# Redesigning a minibinder against SKP1-like protein 10

Target, SKP1-like protein 10 from Brassicaceae: MSTKKIILKSSDGHSFEVEEEAACQCQTIAHMSEDDCTDNGIPLPEVTGKILEMVIEYCNKHHVDAANPCSDEDLKKWDKEFMEKYQSTIFDLIMAANYLNIKSLLDLACQTVADMIKDNTVEHTRKFFNIENDYTHEEEEAVRRENQWGFE

Starting binder: GPSYEELVKKAIKKAKMVREIFEKELKESEDEERRERLELGIKILTEVIKEFEEKPYSSVSKKLIKAILKNV

A model of the two together, with the target as the first chain:
């Protein structure tokens, strides 16, 4: 079990010291550390320091839980609170998780956005069941009328 | 089966519908905390729609569209 630390450098010049094992969730970082480019820190030109700090917070929680596991229920609660805490930057987190190839974070953040969209559509339908149909006429026409596919 | 382009258009329509719902509720809401939450949702949905329209084949778009349409 390694206690080695690596340095990550954000696009705007901030440096962060991270446990190597926590960074293992990031395939991009793991590959860079194997290439012996850790002497001056690993540059991450697509991630700002603000967003990188959030990513590191996620990775630290999920590494610690693997080494000293808590219940699945506690981790799910933490994930939910993490998403709520950073909801205003969730698109930036999606882009960073994709760039860094952190599948669990990407899936969590994408699902959070999808749940927001899904829940509101279902709620709208249920609330207006007595007064309105599931779709307005205009919305249904937008899907049907102007949608020509590129092949014939 | 539906083409990927059809799925993109369906996801955009769904996201626009939800955004319109949020915008309507924002106009009617007086509660500050609810208003802040609605404004955030509108911002997020606007960013998602932009990504689908400008970069429909990006990894982000593909994953979001798959997640959004999974339970339709």
């Amino acid at each position: 079990m390694s206690t080695k630390k690596i340095i990550l450098k954000s696009s705007d010049g901030h440096s962060f010291e991270v446990e190597e094992e926590a960074a293992c969730q990031c395939q991009t970082i793991a590959h860079m550390s194997e290439d012996d480019c850790t002497d001056n820190g690993i540059p991450l030109p697509e991630v700002t320091g603000k967003i990188l700090e959030m990513v590191i917070e996620y990775c630290n929680k999920h590494h610690v839980d693997a080494a000293n596991p808590c219940s699945d229920e506690d981790l799910k609660k933490w994930d939910k609170e993490f998403m709520e805490k950073y909801q205003s930057t969730i698109f930036d987190l999606i882009m960073a998780a994709n760039y860094l190839n952190i599948k669990s974070l990407l899936d969590l953040a994408c699902q959070t956005v999808a749940d927001m969209i899904k829940d509101n559509t279902v709620e709208h339908t249920r609330k207006f069941f007595n007064i309105e149909n599931d779709y307005t006429h205009e919305e249904e026409e937008a899907v049907r009328r102007e949608n020509q596919w590129g092949f014939e | 089966g539906p083409s990927y382009e059809e799925l993109v258009k369906k996801a955009i329509k769904k996201a626009k519908m939800v955004r319109e719902i949020f915008e309507k509720e924002l106009k009617e809401s007086e509660d500050e905390e609810r208003r802040e939450r609605l404004e955030l949702g509108i911002k997020i949905l606007t960013e998602v729609i932009k990504e689908f329209e400008e970069k429909p084949y990006s990894s982000v778009s593909k994953k979001l569209i798959k997640a959004i349409l999974k339970n339709v």

All structures and effects described here are model predictions, and none has been checked by experiment.

## Step 1: arginine in place of Leu40, serine in place of Gly41

What do two more polar side chains in the binder's second helix do?

Result: Predicted affinity is about unchanged, so the starting design remains the baseline, the best design so far. Leu40 lies against the target's Gln87 and Ser88, while arginine keeps only Ser88. Gly41 merely grazes target Met116, whereas serine hydrogen-bonds to Gln87. The binder shifts, gaining contacts near its N-terminus but parting its Lys14 from target Ile117, so gains and losses may cancel.

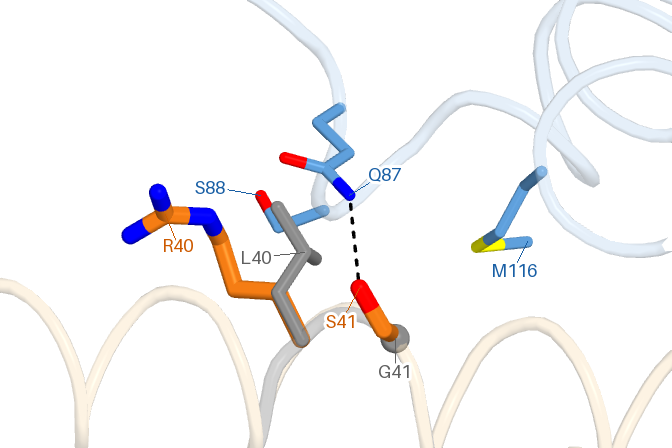
Arginine in place of Leu40 and serine in place of Gly41 near target Gln87, Ser88 and Met116, with old side chains gray, new ones orange and target residues blue. Dashes in these pictures mark polar contacts in a single prediction; the text counts only contacts that most of the models share.

## Step 2: phenylalanine in place of Met17, arginine in place of Leu64

How does the complex respond to a ring in helix 1 and a charge in helix 3?

Result: The pair is predicted to destabilize the complex and is dropped. The variant cannot be placed reliably on the target. Met17 only brushes target Thr121, but Leu64 rests on target Cys110 and Val113. Burying a charge on that nonpolar surface is the likelier problem, though neither substitution is tested alone.

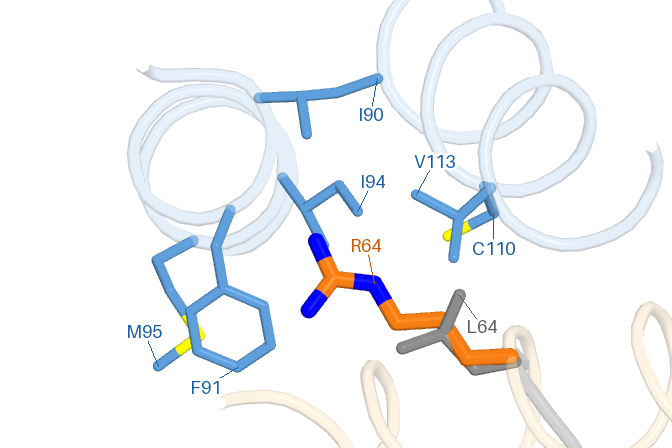
Arginine in place of Leu64, overlaid on the baseline pose near target Ile94, Cys110 and Val113.

## Step 3: glutamate in place of Lys9, tyrosine in place of Lys13, isoleucine in place of Val48

What follows when helix 1 loses two lysines and helix 2 gains a methyl group?

Result: The modelled interaction is about as strong as before, and the baseline stays. Position 9 remains off the interface, while Tyr13 gains a hydrogen bond to the backbone of target Asn147. Position 48 trades target Phe91 for Val113. Helix 1 finds new partners but leaves target Ile117 and His124, suggesting an even exchange.

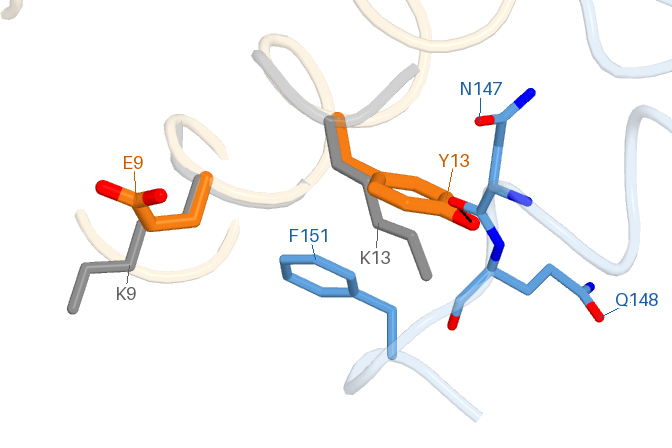
Tyrosine in place of Lys13 and glutamate in place of Lys9, with target Asn147, Gln148 and Phe151.

## Step 4: tyrosine in place of Lys9, phenylalanine in place of Val48, asparagine in place of Val60

What is the effect of an aromatic ring or an amide at one site in each helix?

Result: The predicted effect is negative, and the set is discarded. No dependable pose emerges. In the baseline, Lys9 has no lasting partner, Val48 meets target Phe91, and Val60 nestles among target Ile94, Met95 and Asn98. A ring may crowd the Phe91 site, and an amide may suit Val60's largely greasy surroundings poorly.

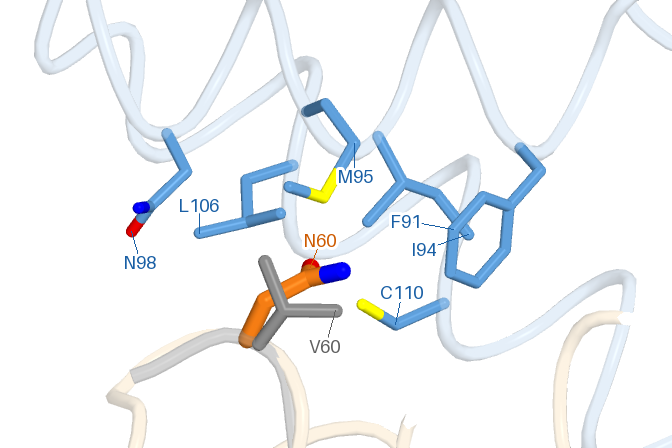
Asparagine in place of Val60, overlaid on the baseline pose near target Ile94, Met95 and Asn98.

## Step 5: serine in place of Ala15, aspartate in place of Glu47

How much do a hydroxyl in helix 1 and a shorter acid in helix 2 matter?

Result: These substitutions are predicted to improve binding, and both enter the baseline. Ser15 gives up alanine's faint touch on target Ile117, and Asp47 lies against target Phe91 as glutamate did. The binder settles into a different pose, but these contacts do not explain the gain.

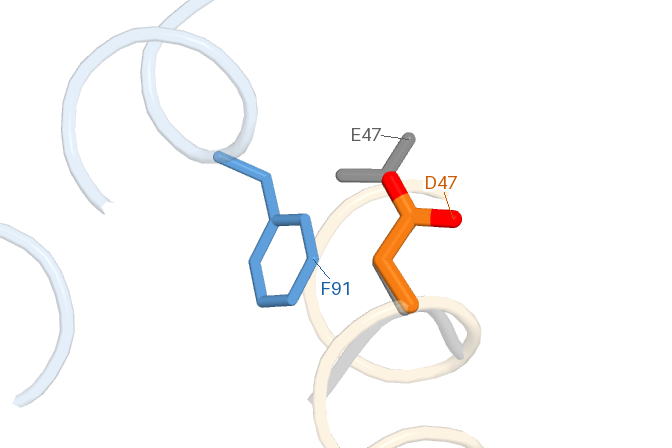
Aspartate in place of Glu47 beside target Phe91.

## Step 6: aspartate in place of Glu6, glutamine in place of Lys63

What comes of shortening an acid in helix 1 and neutralizing a lysine in helix 3?

Result: Predicted affinity decreases sharply, so neither is kept. Glu6 has no regular partner, but the baseline's Lys63 lies along target Leu106 and Cys110 and forms a salt bridge with Asp107. The variant's placement is uncertain. Glutamine cannot supply that charge pairing, which plausibly accounts for the loss.

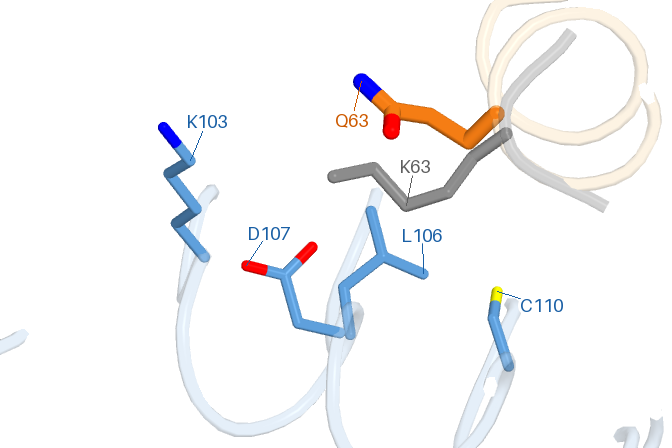
Glutamine in place of Lys63, overlaid on the baseline pose near target Lys103, Leu106 and Asp107.

## Step 7: phenylalanine in place of Leu40, threonine in place of Asp47

How does helix 2 fare with an aromatic ring and a branched alcohol?

Result: The modelled interaction gets weaker, and the baseline stands. Leu40 contacts target Gln87 and Ser88, and Asp47 contacts target Phe91, but the variant has no trustworthy pose to compare. The rigid ring may fit badly where flexible arginine was tolerated, or threonine, a modest helix former, may be responsible.

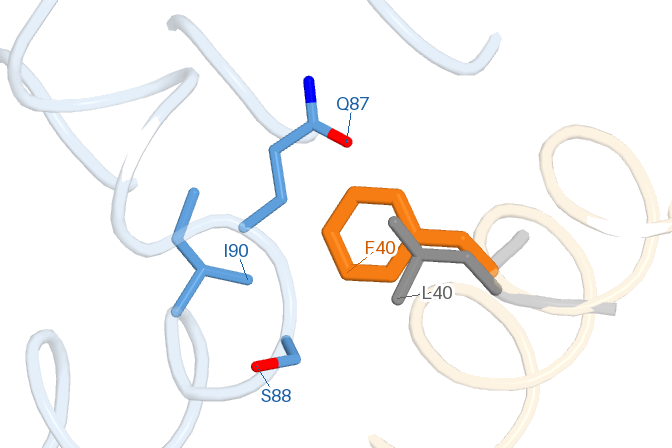
Phenylalanine in place of Leu40, overlaid on the baseline pose near target Gln87, Ser88 and Ile90.

## Step 8: tyrosine in place of Ile21, arginine in place of Glu51, lysine in place of Ile68

What happens with a ring in helix 1 and positive charges in helices 2 and 3?

Result: The set is predicted to impair binding severely and is not carried forward. Its pose is unresolved. In this baseline Ile21 has no consistent contact, Glu51 flanks target Phe91, and Ile68 covers target Ala114 and Ile117. Lysine on that hydrophobic patch is a reasonable suspect, although the other two may contribute.

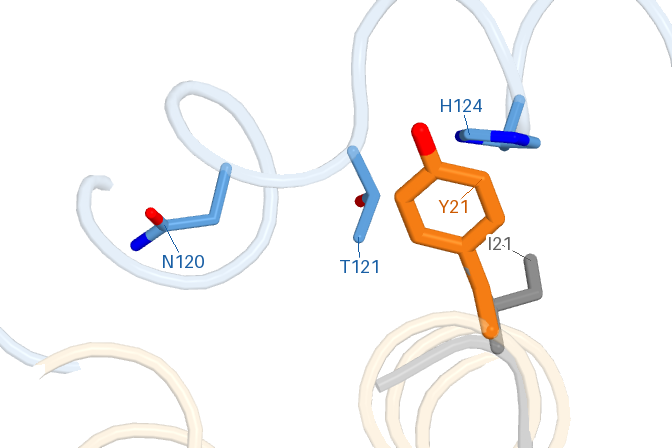
Tyrosine in place of Ile21, overlaid on the baseline pose near target Asn120, Thr121 and His124.

## Step 9: isoleucine in place of Ala67 and of Leu69

What do two isoleucines near the end of helix 3 change?

Result: The predicted effect is strongly negative, and both are set aside. The model cannot position this variant with confidence. Leu69 lies off the interface, while Ala67 just reaches target Cys110, Gln111 and Ala114. Such light contact may reflect a tight gap with little room for a branched side chain.

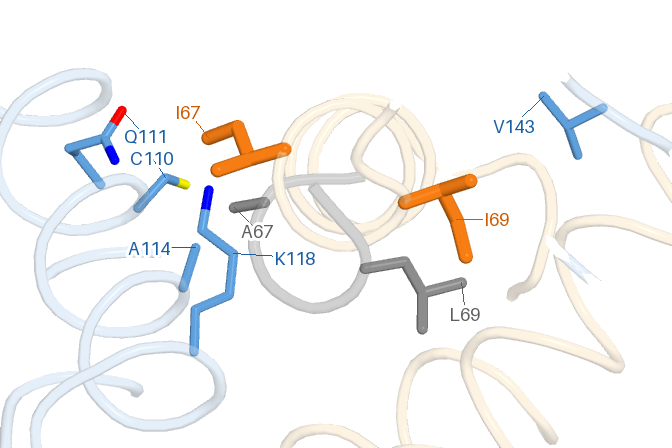
Isoleucine in place of Ala67 and Leu69, with target Cys110, Gln111 and Ala114.

## Step 10: tryptophan in place of Phe22, asparagine in place of Lys55

What results from a larger ring in helix 1 and a neutral residue in a loop?

Result: Predicted affinity increases markedly, and this variant becomes the baseline. Phe22 leans on target Met116. In the shifted pose, Trp22 lies against target Asn120 and hydrogen-bonds to it, something phenylalanine's ring cannot do. Position 55 is off the interface before and after, so tryptophan seems the likelier cause, though it is not isolated.

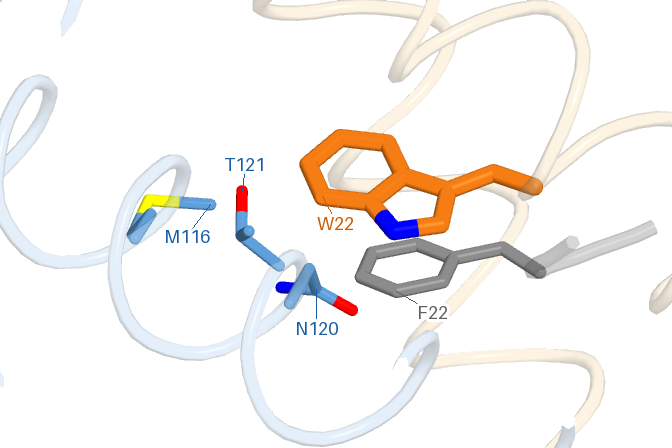
Tryptophan in place of Phe22, with target Met116, Asn120 and Thr121.

## Step 11: alanine in place of Val18, asparagine in place of Gly41, leucine in place of Ser59

How does trimming helix 1 combine with enlarging residues in helices 2 and 3?

Result: The trio is predicted to stabilize the complex and joins the baseline. Ala18 keeps target Ile117 but releases Asn120, which binder Ile21 now reaches. Asn41 hydrogen-bonds to target Gln87 and presses on Met116, which glycine hardly met. Leu59 swaps serine's slight touch on target Asn98 for nonpolar contact with Leu106. Together these seem to outweigh the loss of Trp22's hydrogen bond and of Leu40's contact with Gln87.

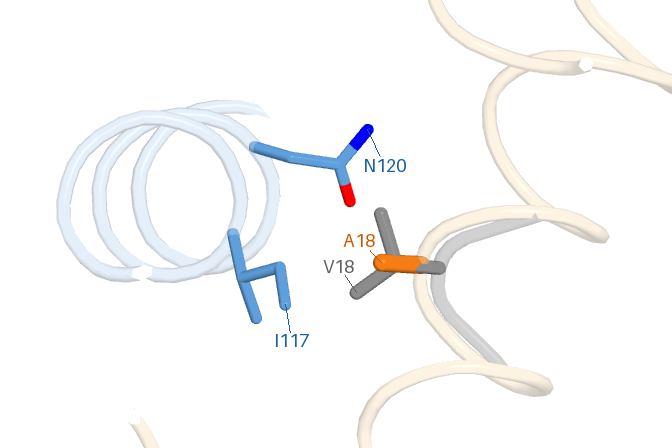
Alanine in place of Val18 near target Ile117 and Asn120.

## Step 12: serine in place of Asn41, glutamine in place of Ala67

What does a smaller polar residue in helix 2 do alongside a larger one in helix 3?

Result: The modelled interaction gets much weaker, and the pair is rejected. No reliable pose is found. Serine may give up Asn41's contact with target Met116, though it could still hydrogen-bond to Gln87 in step 1. Glutamine, like isoleucine earlier, may overfill the space beside target Cys110, Gln111 and Ala114.

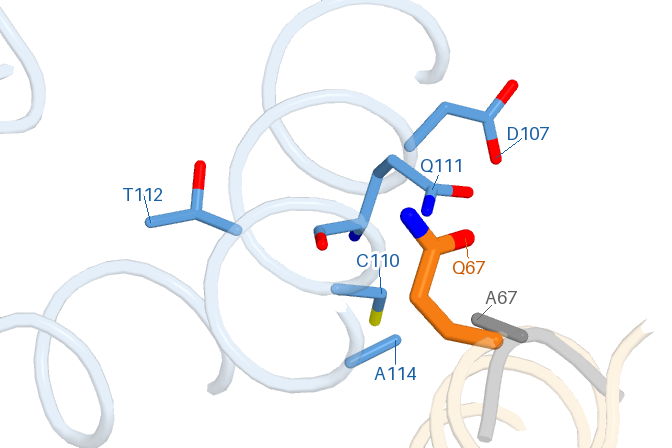
Glutamine in place of Ala67, overlaid on the baseline pose near target Cys110, Gln111 and Ala114.

## Step 13: glutamate in place of Asp47, leucine in place of Val48, serine in place of Ala67

How do three conservative substitutions in helices 2 and 3 add up?

Result: They are predicted to destabilize the complex greatly, so the baseline holds. Glu47 still meets target Phe91, but Leu48 only skims Phe91 and Val113, losing valine's firmer contact. Ser67 presses on target Cys110, and binder Ala18 leaves target Ile117. Looser hydrophobic packing may be the cause, and position 67 may resist even an added hydroxyl.

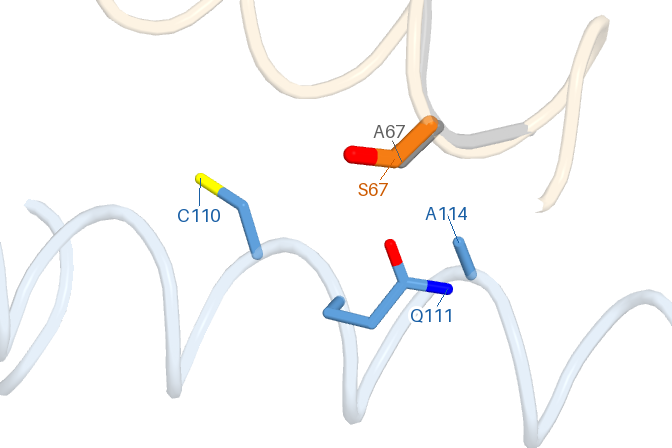
Serine in place of Ala67 beside target Cys110, Gln111 and Ala114.

## Step 14: leucine in place of Lys10, valine in place of Leu45

What is the effect of removing a charge from helix 1 and shortening a leucine in helix 2?

Result: Predicted affinity hardly moves, and neither is adopted. Leu10 reaches target Glu139, where lysine had no stable partner, and Val45 retains leucine's contact with target Ile117. The pose shifts and Trp22 regains its hydrogen bond to target Asn120, yet the added contacts bring no clear benefit.

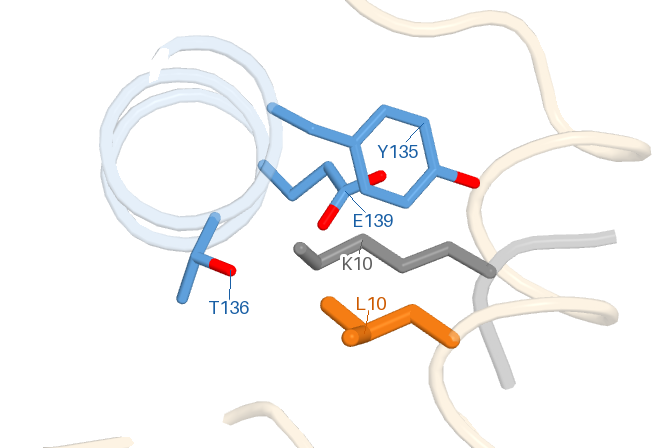
Leucine in place of Lys10, with target Tyr135, Thr136 and Glu139.

## Step 15: tryptophan in place of Leu7, serine in place of Val72

What happens when both ends of the binder change?

Result: The predicted effect is neutral, leaving the baseline as it is. Position 7 has no persistent contact either way. Ser72 loses valine's backbone hydrogen bond to target Lys118, and binder Ile44 slips off target Gln87, so neither contact appears essential.

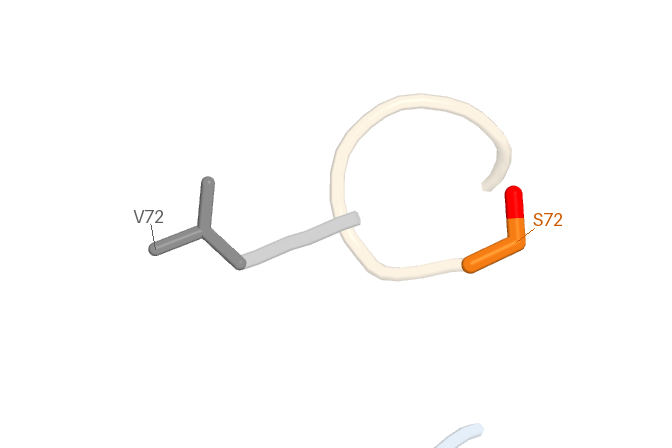
Serine in place of Val72, with no target residue close enough to draw.

## Step 16: glutamine in place of Glu28, alanine in place of Val72

How does the binder respond to one less acid in helix 1 and a smaller last residue?

Result: The modelled interaction holds steady, and the baseline is retained. Position 28 stays clear of the target. The contacts with target Lys118 and Gln87 disappear as in step 15, while binder Ala18 gains a backbone hydrogen bond to target Asn120.

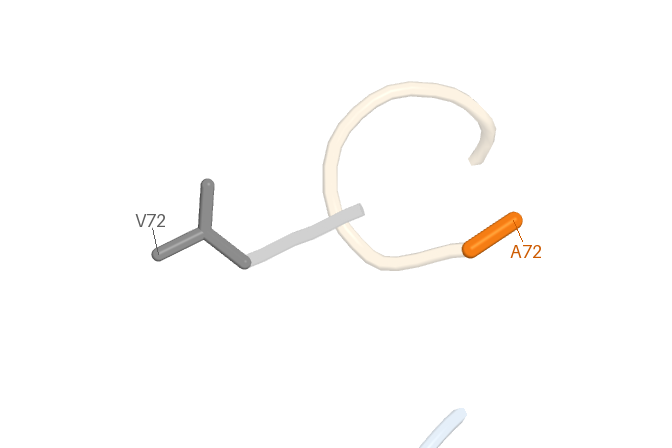
Alanine in place of Val72, with no target residue near enough to show.

## Step 17: phenylalanine in place of Ala18, isoleucine in place of Leu40, alanine in place of Tyr57

What comes of adding a ring to helix 1, rebranching a leucine and removing a loop's ring?

Result: No clear change in binding is predicted, so none is kept. Phe18 still touches target Ile117, Ile40 still touches target Ser88, and position 57 remains uninvolved. The pose adjusts and binder Ile21 leaves target Asn120. Position 18 apparently accepts nonpolar side chains of very different sizes.

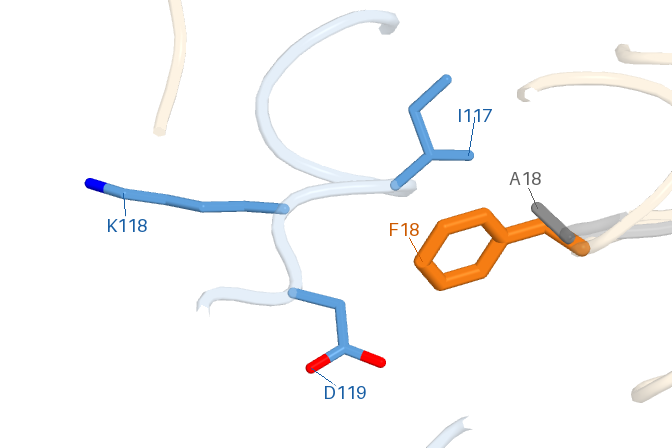
Phenylalanine in place of Ala18 near target Ile117, Lys118 and Asp119.

## Step 18: glutamine in place of Lys62 and of Val72

What do amides in helix 3 and at the C-terminus contribute?

Result: Predicted affinity stays level, as does the baseline. Position 62 has no regular target contact before or after, unlike its neighbor Lys63. Gln72 drops the bond to target Lys118 and binder Ile44 leaves target Gln87, again at no evident cost.

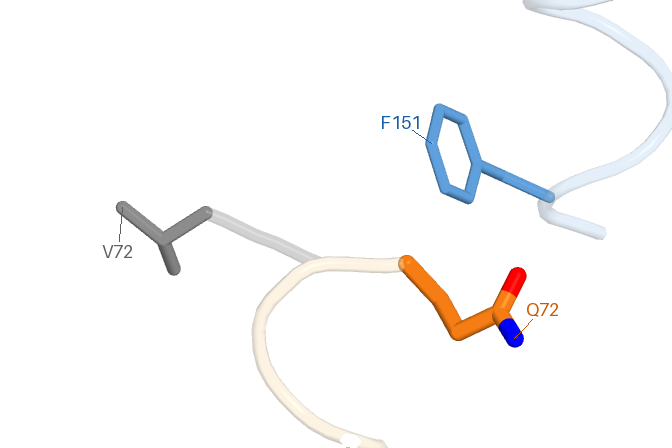
Glutamine in place of Val72, with target Phe151.

## Step 19: alanine in place of Leu7, leucine in place of Lys62

What follows from taking a leucine out of helix 1 and putting one into helix 3?

Result: The predicted effect is negligible, and the pair is not taken up. The pose shifts, but neither position engages the target before or after, which fits their earlier tolerance.

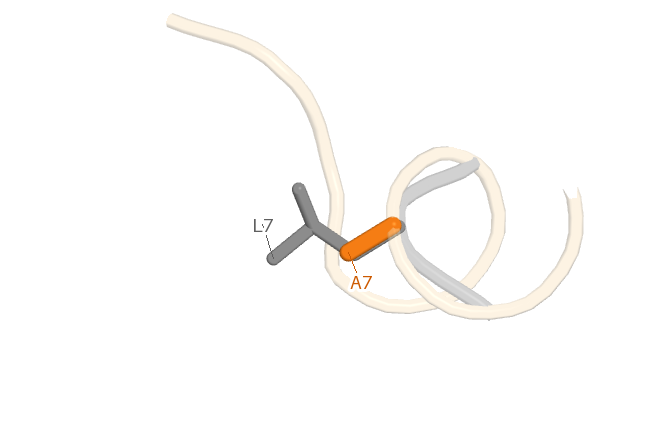
Alanine in place of Leu7, with no target residue close enough to draw.

## What the predictions favor

The best design is that of step 11, predicted to bind far better than the start and modelled with a confident interface. It carries Ser15, Ala18, Trp22, Asn41, Asp47, Asn55 and Leu59.

Final binder: GPSYEELVKKAIKKSKMAREIWEKELKESEDEERRERLELNIKILTDVIKEFEENPYSLVSKKLIKAILKNV

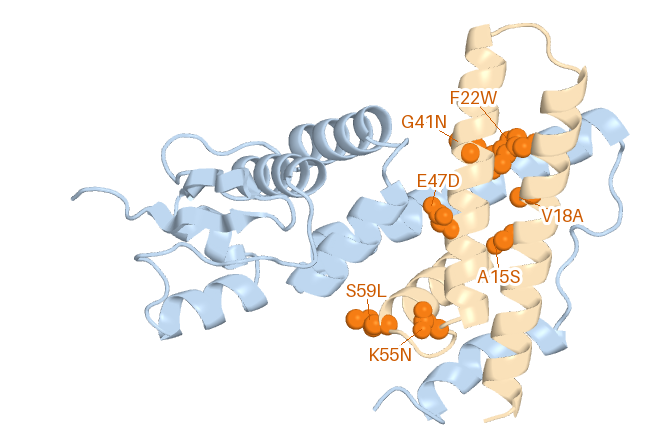
The final complex, with the target pale blue, the binder pale orange and side chains that differ from the start as orange spheres.

Because substitutions came in groups, the lessons for single positions are inferences. The predictions favor aliphatic side chains over the target's hydrophobic helical face: binder Ile44 on Ile90 and Met116, Val48 on Phe91, Leu59 on Leu106, Val60 on Ile94 and Met95, Leu64 on Cys110 and Val113, and positions 18, 45 and 68 on Ile117.

Around that core, they favor binder Trp22 against the target's Met116 and Asn120, Asn41 hydrogen-bonding to Gln87, the short Asp47 beside Phe91, and a positive Lys63 paired with Asp107. Binder positions 7, 28, 62 and 72 appear tolerant.

The predictions argue against polar or charged residues at binder positions 60, 64 and 68, phenylalanine at 40, leucine or phenylalanine at 48, and a neutral residue at 63. They also favor keeping alanine at 67, since every variant with something larger there is predicted to bind far worse.